The target was the ribosome maturation factor RimM from an unclassified Chloroflexota bacterium.

Target sequence: MGAPGRAHDENRKGSGPPPRPAEPRFLAVGRVLRPHGVRGELRVGLLTDYPERLSLHRLLYLGAEPRPYEVEGVRFHQGAALIKLVGCDDRNEAEGLRGQLVQIPIEAAIPLEKGEYYHFQIVGVEVVTDEGESLGLVAEVLDTGANDVYLVRGPRGEVLIPAIEEVVRELDLEARRMVVTLLPGLLRE

Starting binder: MRKFKLETAEDYIELVHILQDAREKMRKLNIREITYDFGEDGKLTVEVPKNGKYKLSIIRLPRLAR

All structures and binding outcomes here are predictions from modelled complexes, and none was measured.

## Candidate 1: H17E/R23V

Carrying H17E/R23V, the binder was predicted to bind about as before. Its H17 had hydrogen-bonded to the target's G185 backbone and rested against R188, while its R23 had formed a salt bridge with target E158. Both replacements made only glancing contacts. Removing the positive charge near target R153 may have offset these losses, and the parent sequence stayed unchanged.

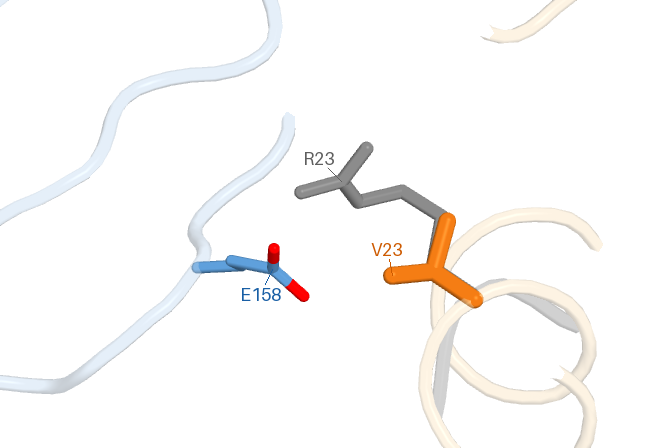
R23V near target E158, with the old binder overlaid on the new pose, the old side chain gray, the new one orange and target residues blue. Here and below, any dashes link polar atoms that lie close in one sampled model; the text follows the consensus of the predictions, so the two can differ.

## Candidate 2: I13E/L19F/Q20N/L56F

With I13E/L19F/Q20N/L56F in place, predicted binding fell sharply. The binder's I13, L19 and Q20 had lain against target L186, V149 and L160, respectively, and the variant could not be placed reliably. Putting a charge beside a leucine was one plausible cause.

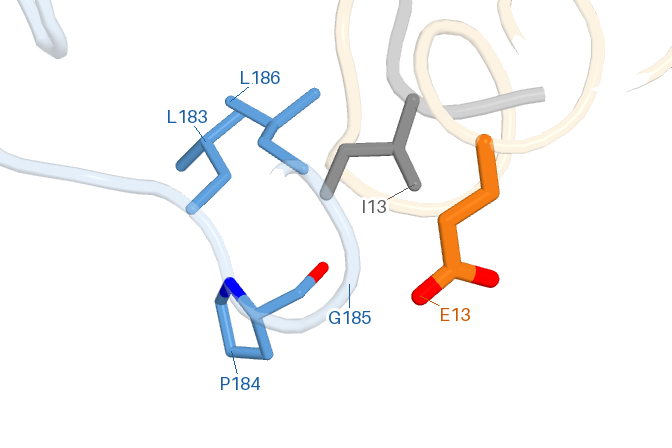
I13E beside target residues L183 through L186.

## Candidate 3: A9L/I13M/Y54P/I59P

The A9L/I13M/Y54P/I59P variant was expected to bind less strongly. Binder L9 reached target E166 and L183, and M13 retained the contact with target L186, but the pose moved. Both prolines fell in the binder's third strand, which they may have distorted, since proline lacks the backbone NH used in strand pairing.

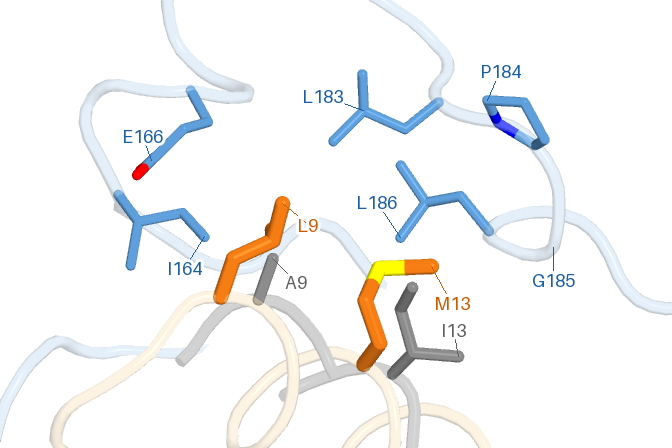
I13M and A9L with target I164, E166, L183 and L186.

## Candidate 4: Y12E/H17N

Given Y12E/H17N, the modelled binder bound less readily and had no dependable placement. Its Y12 had hydrogen-bonded to target N147, including its backbone, and leaned on P162 and I164. Glutamate probably could not replace the ring against that nonpolar surface.

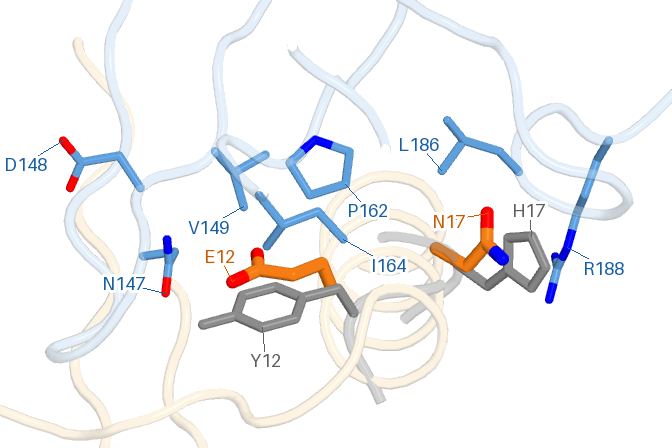
Y12E and H17N overlaid on the parent's pose, near target N147, P162, I164 and R188.

## Candidate 5: V16K/L56E

With V16K/L56E, computed binding dropped, and the pose became uncertain. Binder V16 had nestled among target L160, P162 and L186, while L56 had grazed target L142. Burying a charge at either site would mean shedding water without gaining a partner, which may explain the loss.

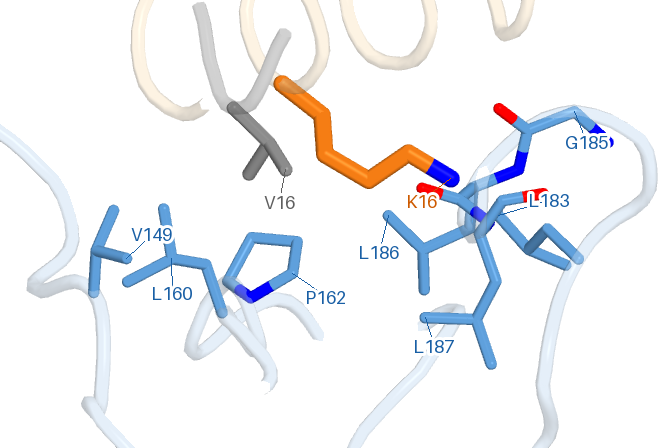
V16K overlaid on the parent's pose, among target V149, L160, P162 and L186.

## Candidate 6: L15T/I59H

The L15T/I59H variant was predicted to bind far less strongly, and no reliable complex emerged. Binder L15 had covered target T144, whereas I59 had no lasting target contact. Threonine is shorter and less suited to a helix than leucine, although either substitution could have disturbed the fold.

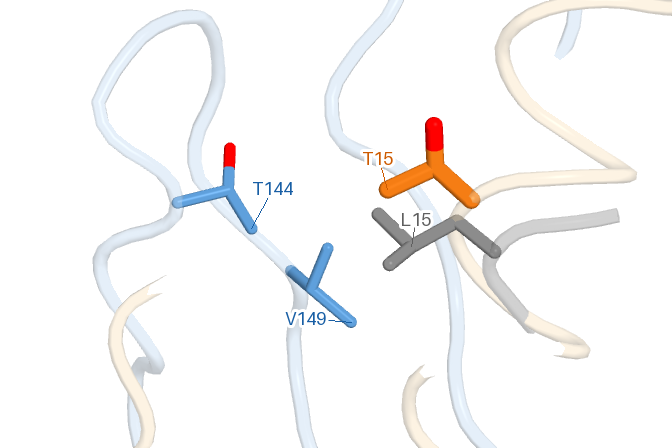
L15T beside target T144 and V149.

## Candidate 7: A9V/D21E/R23Q/L56I

After A9V/D21E/R23Q/L56I, the binder was expected to bind much as before. Its V9 and I56 sat more firmly against target I164/E166 and L142, respectively. However, binder position 21 lost its salt bridge to target R188, and Q23 replaced the one to target E158 with a hydrogen bond. Gains and losses may have cancelled, and nothing was carried forward.

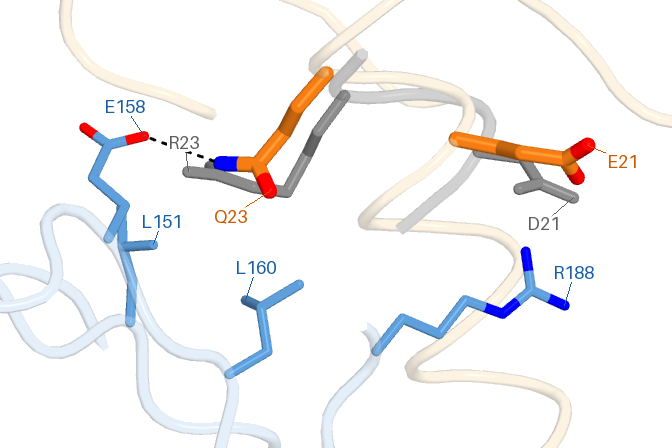
R23Q and D21E near target L151, E158, L160 and R188, with the old binder overlaid on the new pose.

## Candidate 8: Y12R/L15T/Q20H/L56R

With Y12R/L15T/Q20H/L56R in place, modelled binding fell steeply, leaving no trustworthy pose. The substitutions removed the binder's ring beside target P162 and I164 and its leucines near T144 and L142. Losing so much nonpolar surface probably hurt, but no single change could be blamed.

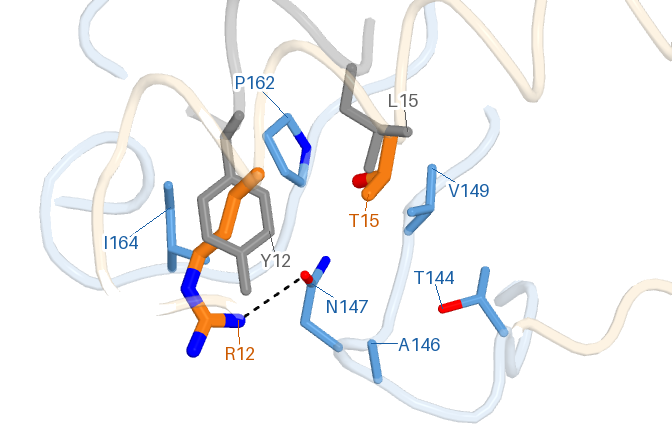
Y12R and L15T with target T144, N147, P162 and I164.

## Candidate 9: Q20M/I34V/K50E/Y54W

The Q20M/I34V/K50E/Y54W variant was predicted to bind more strongly and became the parent sequence. Binder Y54 had only brushed target E140. W54 made a backbone hydrogen bond to it and spread over target L142, L151 and L160. Binder M20 kept glutamine's contact with target L160, now with a nonpolar side chain, and L19 switched from target V149 to L160.

Binder V34 and E50 made no persistent target contact, so better coverage of the leucines was the likeliest explanation, though no substitution was tested alone.

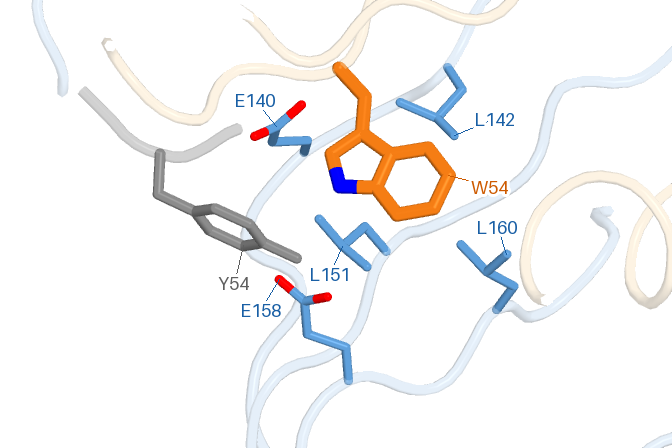
Y54W among target E140, L142, L151 and L160, with the old binder overlaid on the new pose.

## Candidate 10: D21Y/L56Q/I58M/R63K

Carrying D21Y/L56Q/I58M/R63K, the modelled binder bound far less readily than the new parent sequence, and its placement was unreliable. Its D21 had paired with target R188, while L56 and I58 had rested on target L142 and T144. Candidate 7 had tolerated losing that salt bridge, which pointed tentatively to the strand substitutions or tyrosine's bulk.

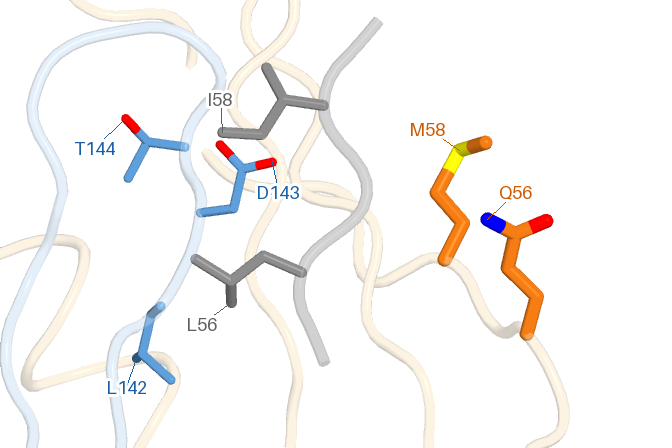
L56Q and I58M overlaid on the parent's pose, beside target L142, D143 and T144.

## Candidate 11: A9L/V16F/D21N/A65L

With A9L/V16F/D21N/A65L, predicted binding declined. Binder F16 kept valine's contacts with target L160 and P162 but exchanged L186 for V149. The binder shifted, losing its hydrogen bond to target G185 and its salt bridge to R188. The larger side chains at 9 and 16 may have pushed the helix out of position.

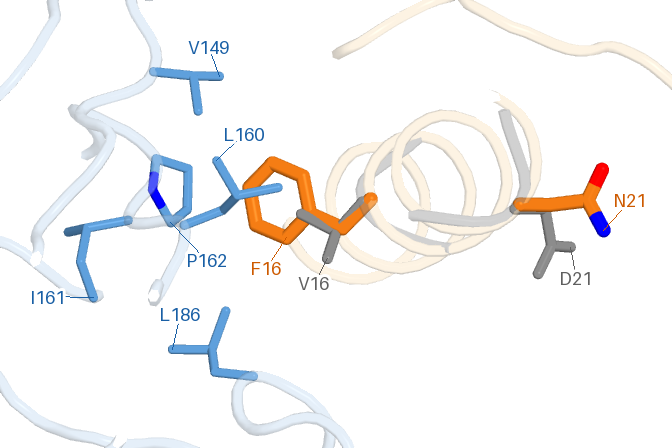
V16F and D21N with target V149, L160, P162 and L186, the old binder overlaid on the new pose.

## Candidate 12: Y12Q/H17N

The Y12Q/H17N variant was expected to bind much less strongly. Binder Q12 still touched target N147, P162 and I164 but lost tyrosine's hydrogen bonds to N147. Binder N17 kept the bond to target G185 while losing contact with R188. This suggested that simply occupying the tyrosine's site was not enough.

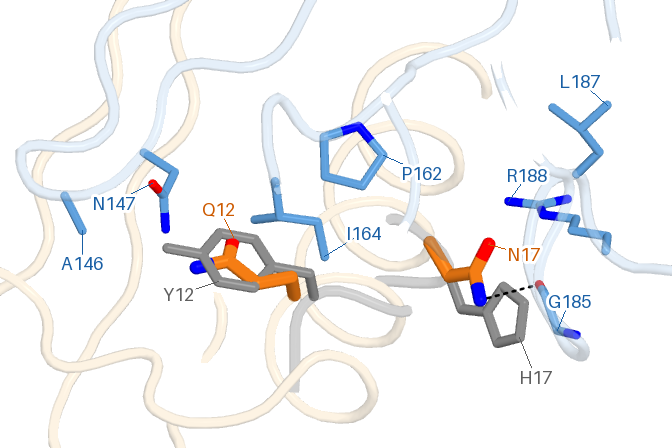
Y12Q and H17N near target N147, P162, I164, G185 and R188.

## Candidate 13: A9G/Y12H/K53E/R66W

Given A9G/Y12H/K53E/R66W, the binder was predicted to bind far less readily, with no clear pose. Histidine probably could not reproduce the reach of binder Y12 to target N147. Glycine may also have loosened the helix, and K53E put a negative charge where lysine had touched target E140.

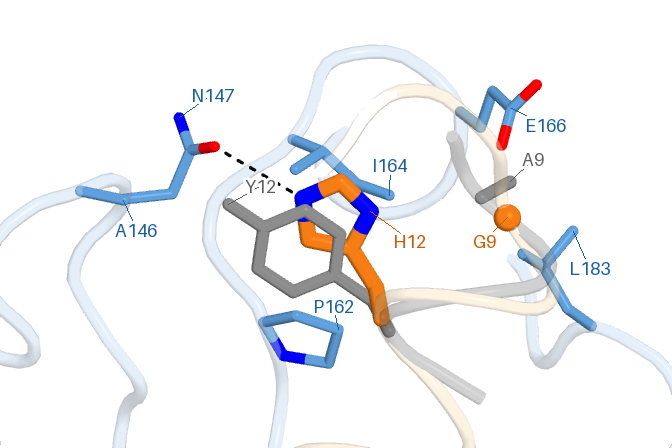
Y12H and A9G with target N147, P162, I164 and E166.

## Candidate 14: I13E/W54S

With I13E/W54S in place, computed binding fell sharply and the pose changed. Binder S54 kept none of tryptophan's contacts, while E13 held on to target L183 but lost L186. Stripping hydrophobic contact from both helix and strand probably explained the drop.

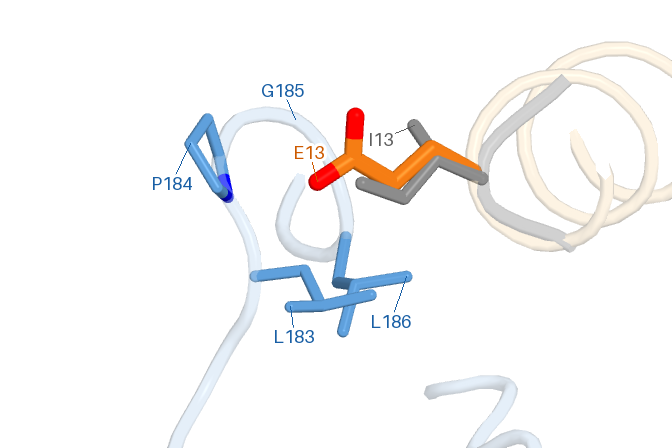
I13E next to target L183, P184, G185 and L186.

## Candidate 15: K53W/L56K

The K53W/L56K variant was predicted to bind less strongly. The substituted positions lost their contacts with target E140 and L142, respectively. The binder also moved, and its unchanged W54 lost the hydrogen bond to E140 and its hold on L142 and L151. The damage therefore seemed to spread along the strand.

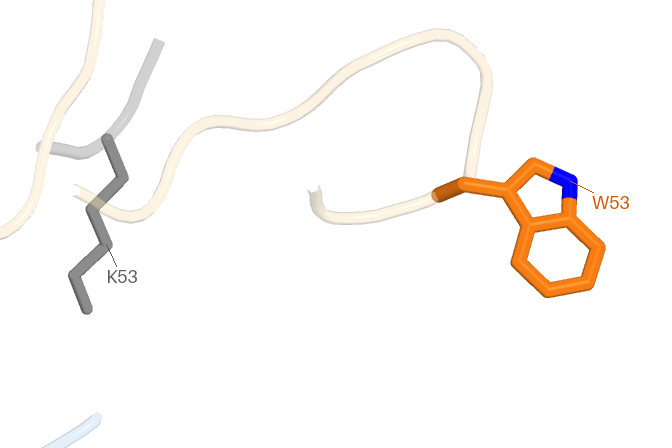
K53W with the old binder overlaid on the new pose and no target residue near enough to draw.

## Candidate 16: R23M/P49L

After R23M/P49L, the modelled binder bound far more readily and became the parent sequence. Its R23 had by then only skimmed target E158, whereas M23 joined binder L19 and M20 against target L160, plausibly extending the hydrophobic patch.

Binder L49 made no lasting target contact, but replacing a proline in the second strand could have helped the fold, so the credit could not be divided. The gain came despite binder W54 losing contact with target L142 and L151, and the contacts did not fully explain its size.

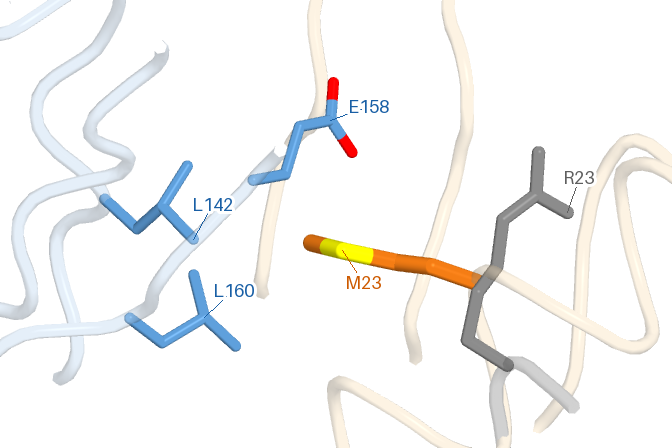
R23M with target L142, E158 and L160.

## Candidate 17: K3R/H17N

With K3R/H17N, predicted binding stayed about level, and the parent sequence was retained. Binder position 3 had no regular target contact before or after, and N17 preserved the hydrogen bond to target G185 while giving up R188. This tolerance suggested that losing binder Y12 had driven the declines in candidates 4 and 12.

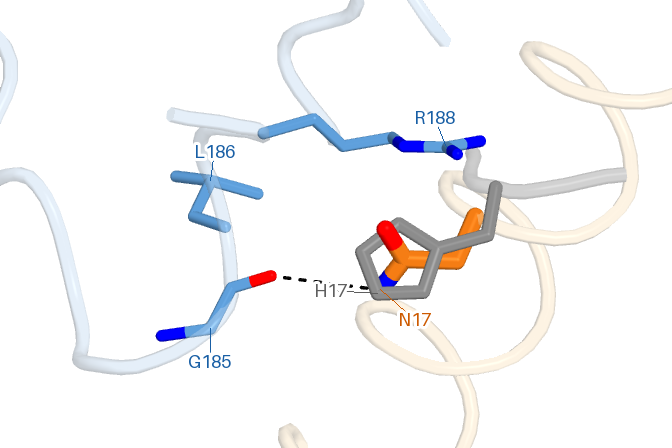
H17N beside target G185, L186 and R188.

## What the predictions favored

The best design was candidate 16, which carried Q20M/R23M/I34V/P49L/K50E/Y54W. It was predicted to bind far better than the start, with a confidently modelled interface.

Final binder: MRKFKLETAEDYIELVHILMDAMEKMRKLNIREVTYDFGEDGKLTVEVLENGKWKLSIIRLPRLAR

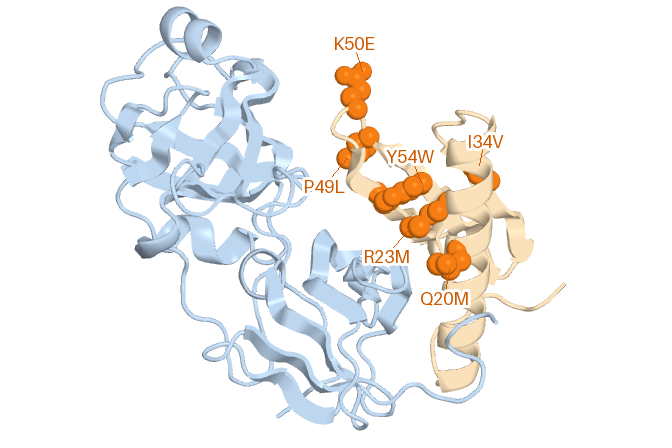
The final complex, with the target pale blue, the binder pale orange and side chains that differ from the start as orange spheres.

The predictions favored a largely nonpolar face on the binder's first helix. I13 met target L183 and L186, a compact V16 fitted among target L160, P162 and L186, and L19, M20 and M23 gathered on target L160. The clearest individual preference was for tyrosine at binder position 12, combining ring contact with hydrogen bonds to target N147. Position 17 accepted histidine or asparagine for bonding to the target's G185 backbone.

On the binder's third strand, the favored arrangement had K53 and W54 at target E140, with aliphatic side chains at 56 and 58 against target L142 and T144. Binder E24 and R27 formed the final salt bridges to target R188 and E158, although neither was varied and earlier bridges had seemed dispensable.

The predictions disfavored replacing binder Y12, putting charge at 13, 16 or 56, adding an aromatic ring at 16, shrinking L15 or W54, and placing proline in the third strand. Because every candidate combined substitutions, each of these preferences remained an inference.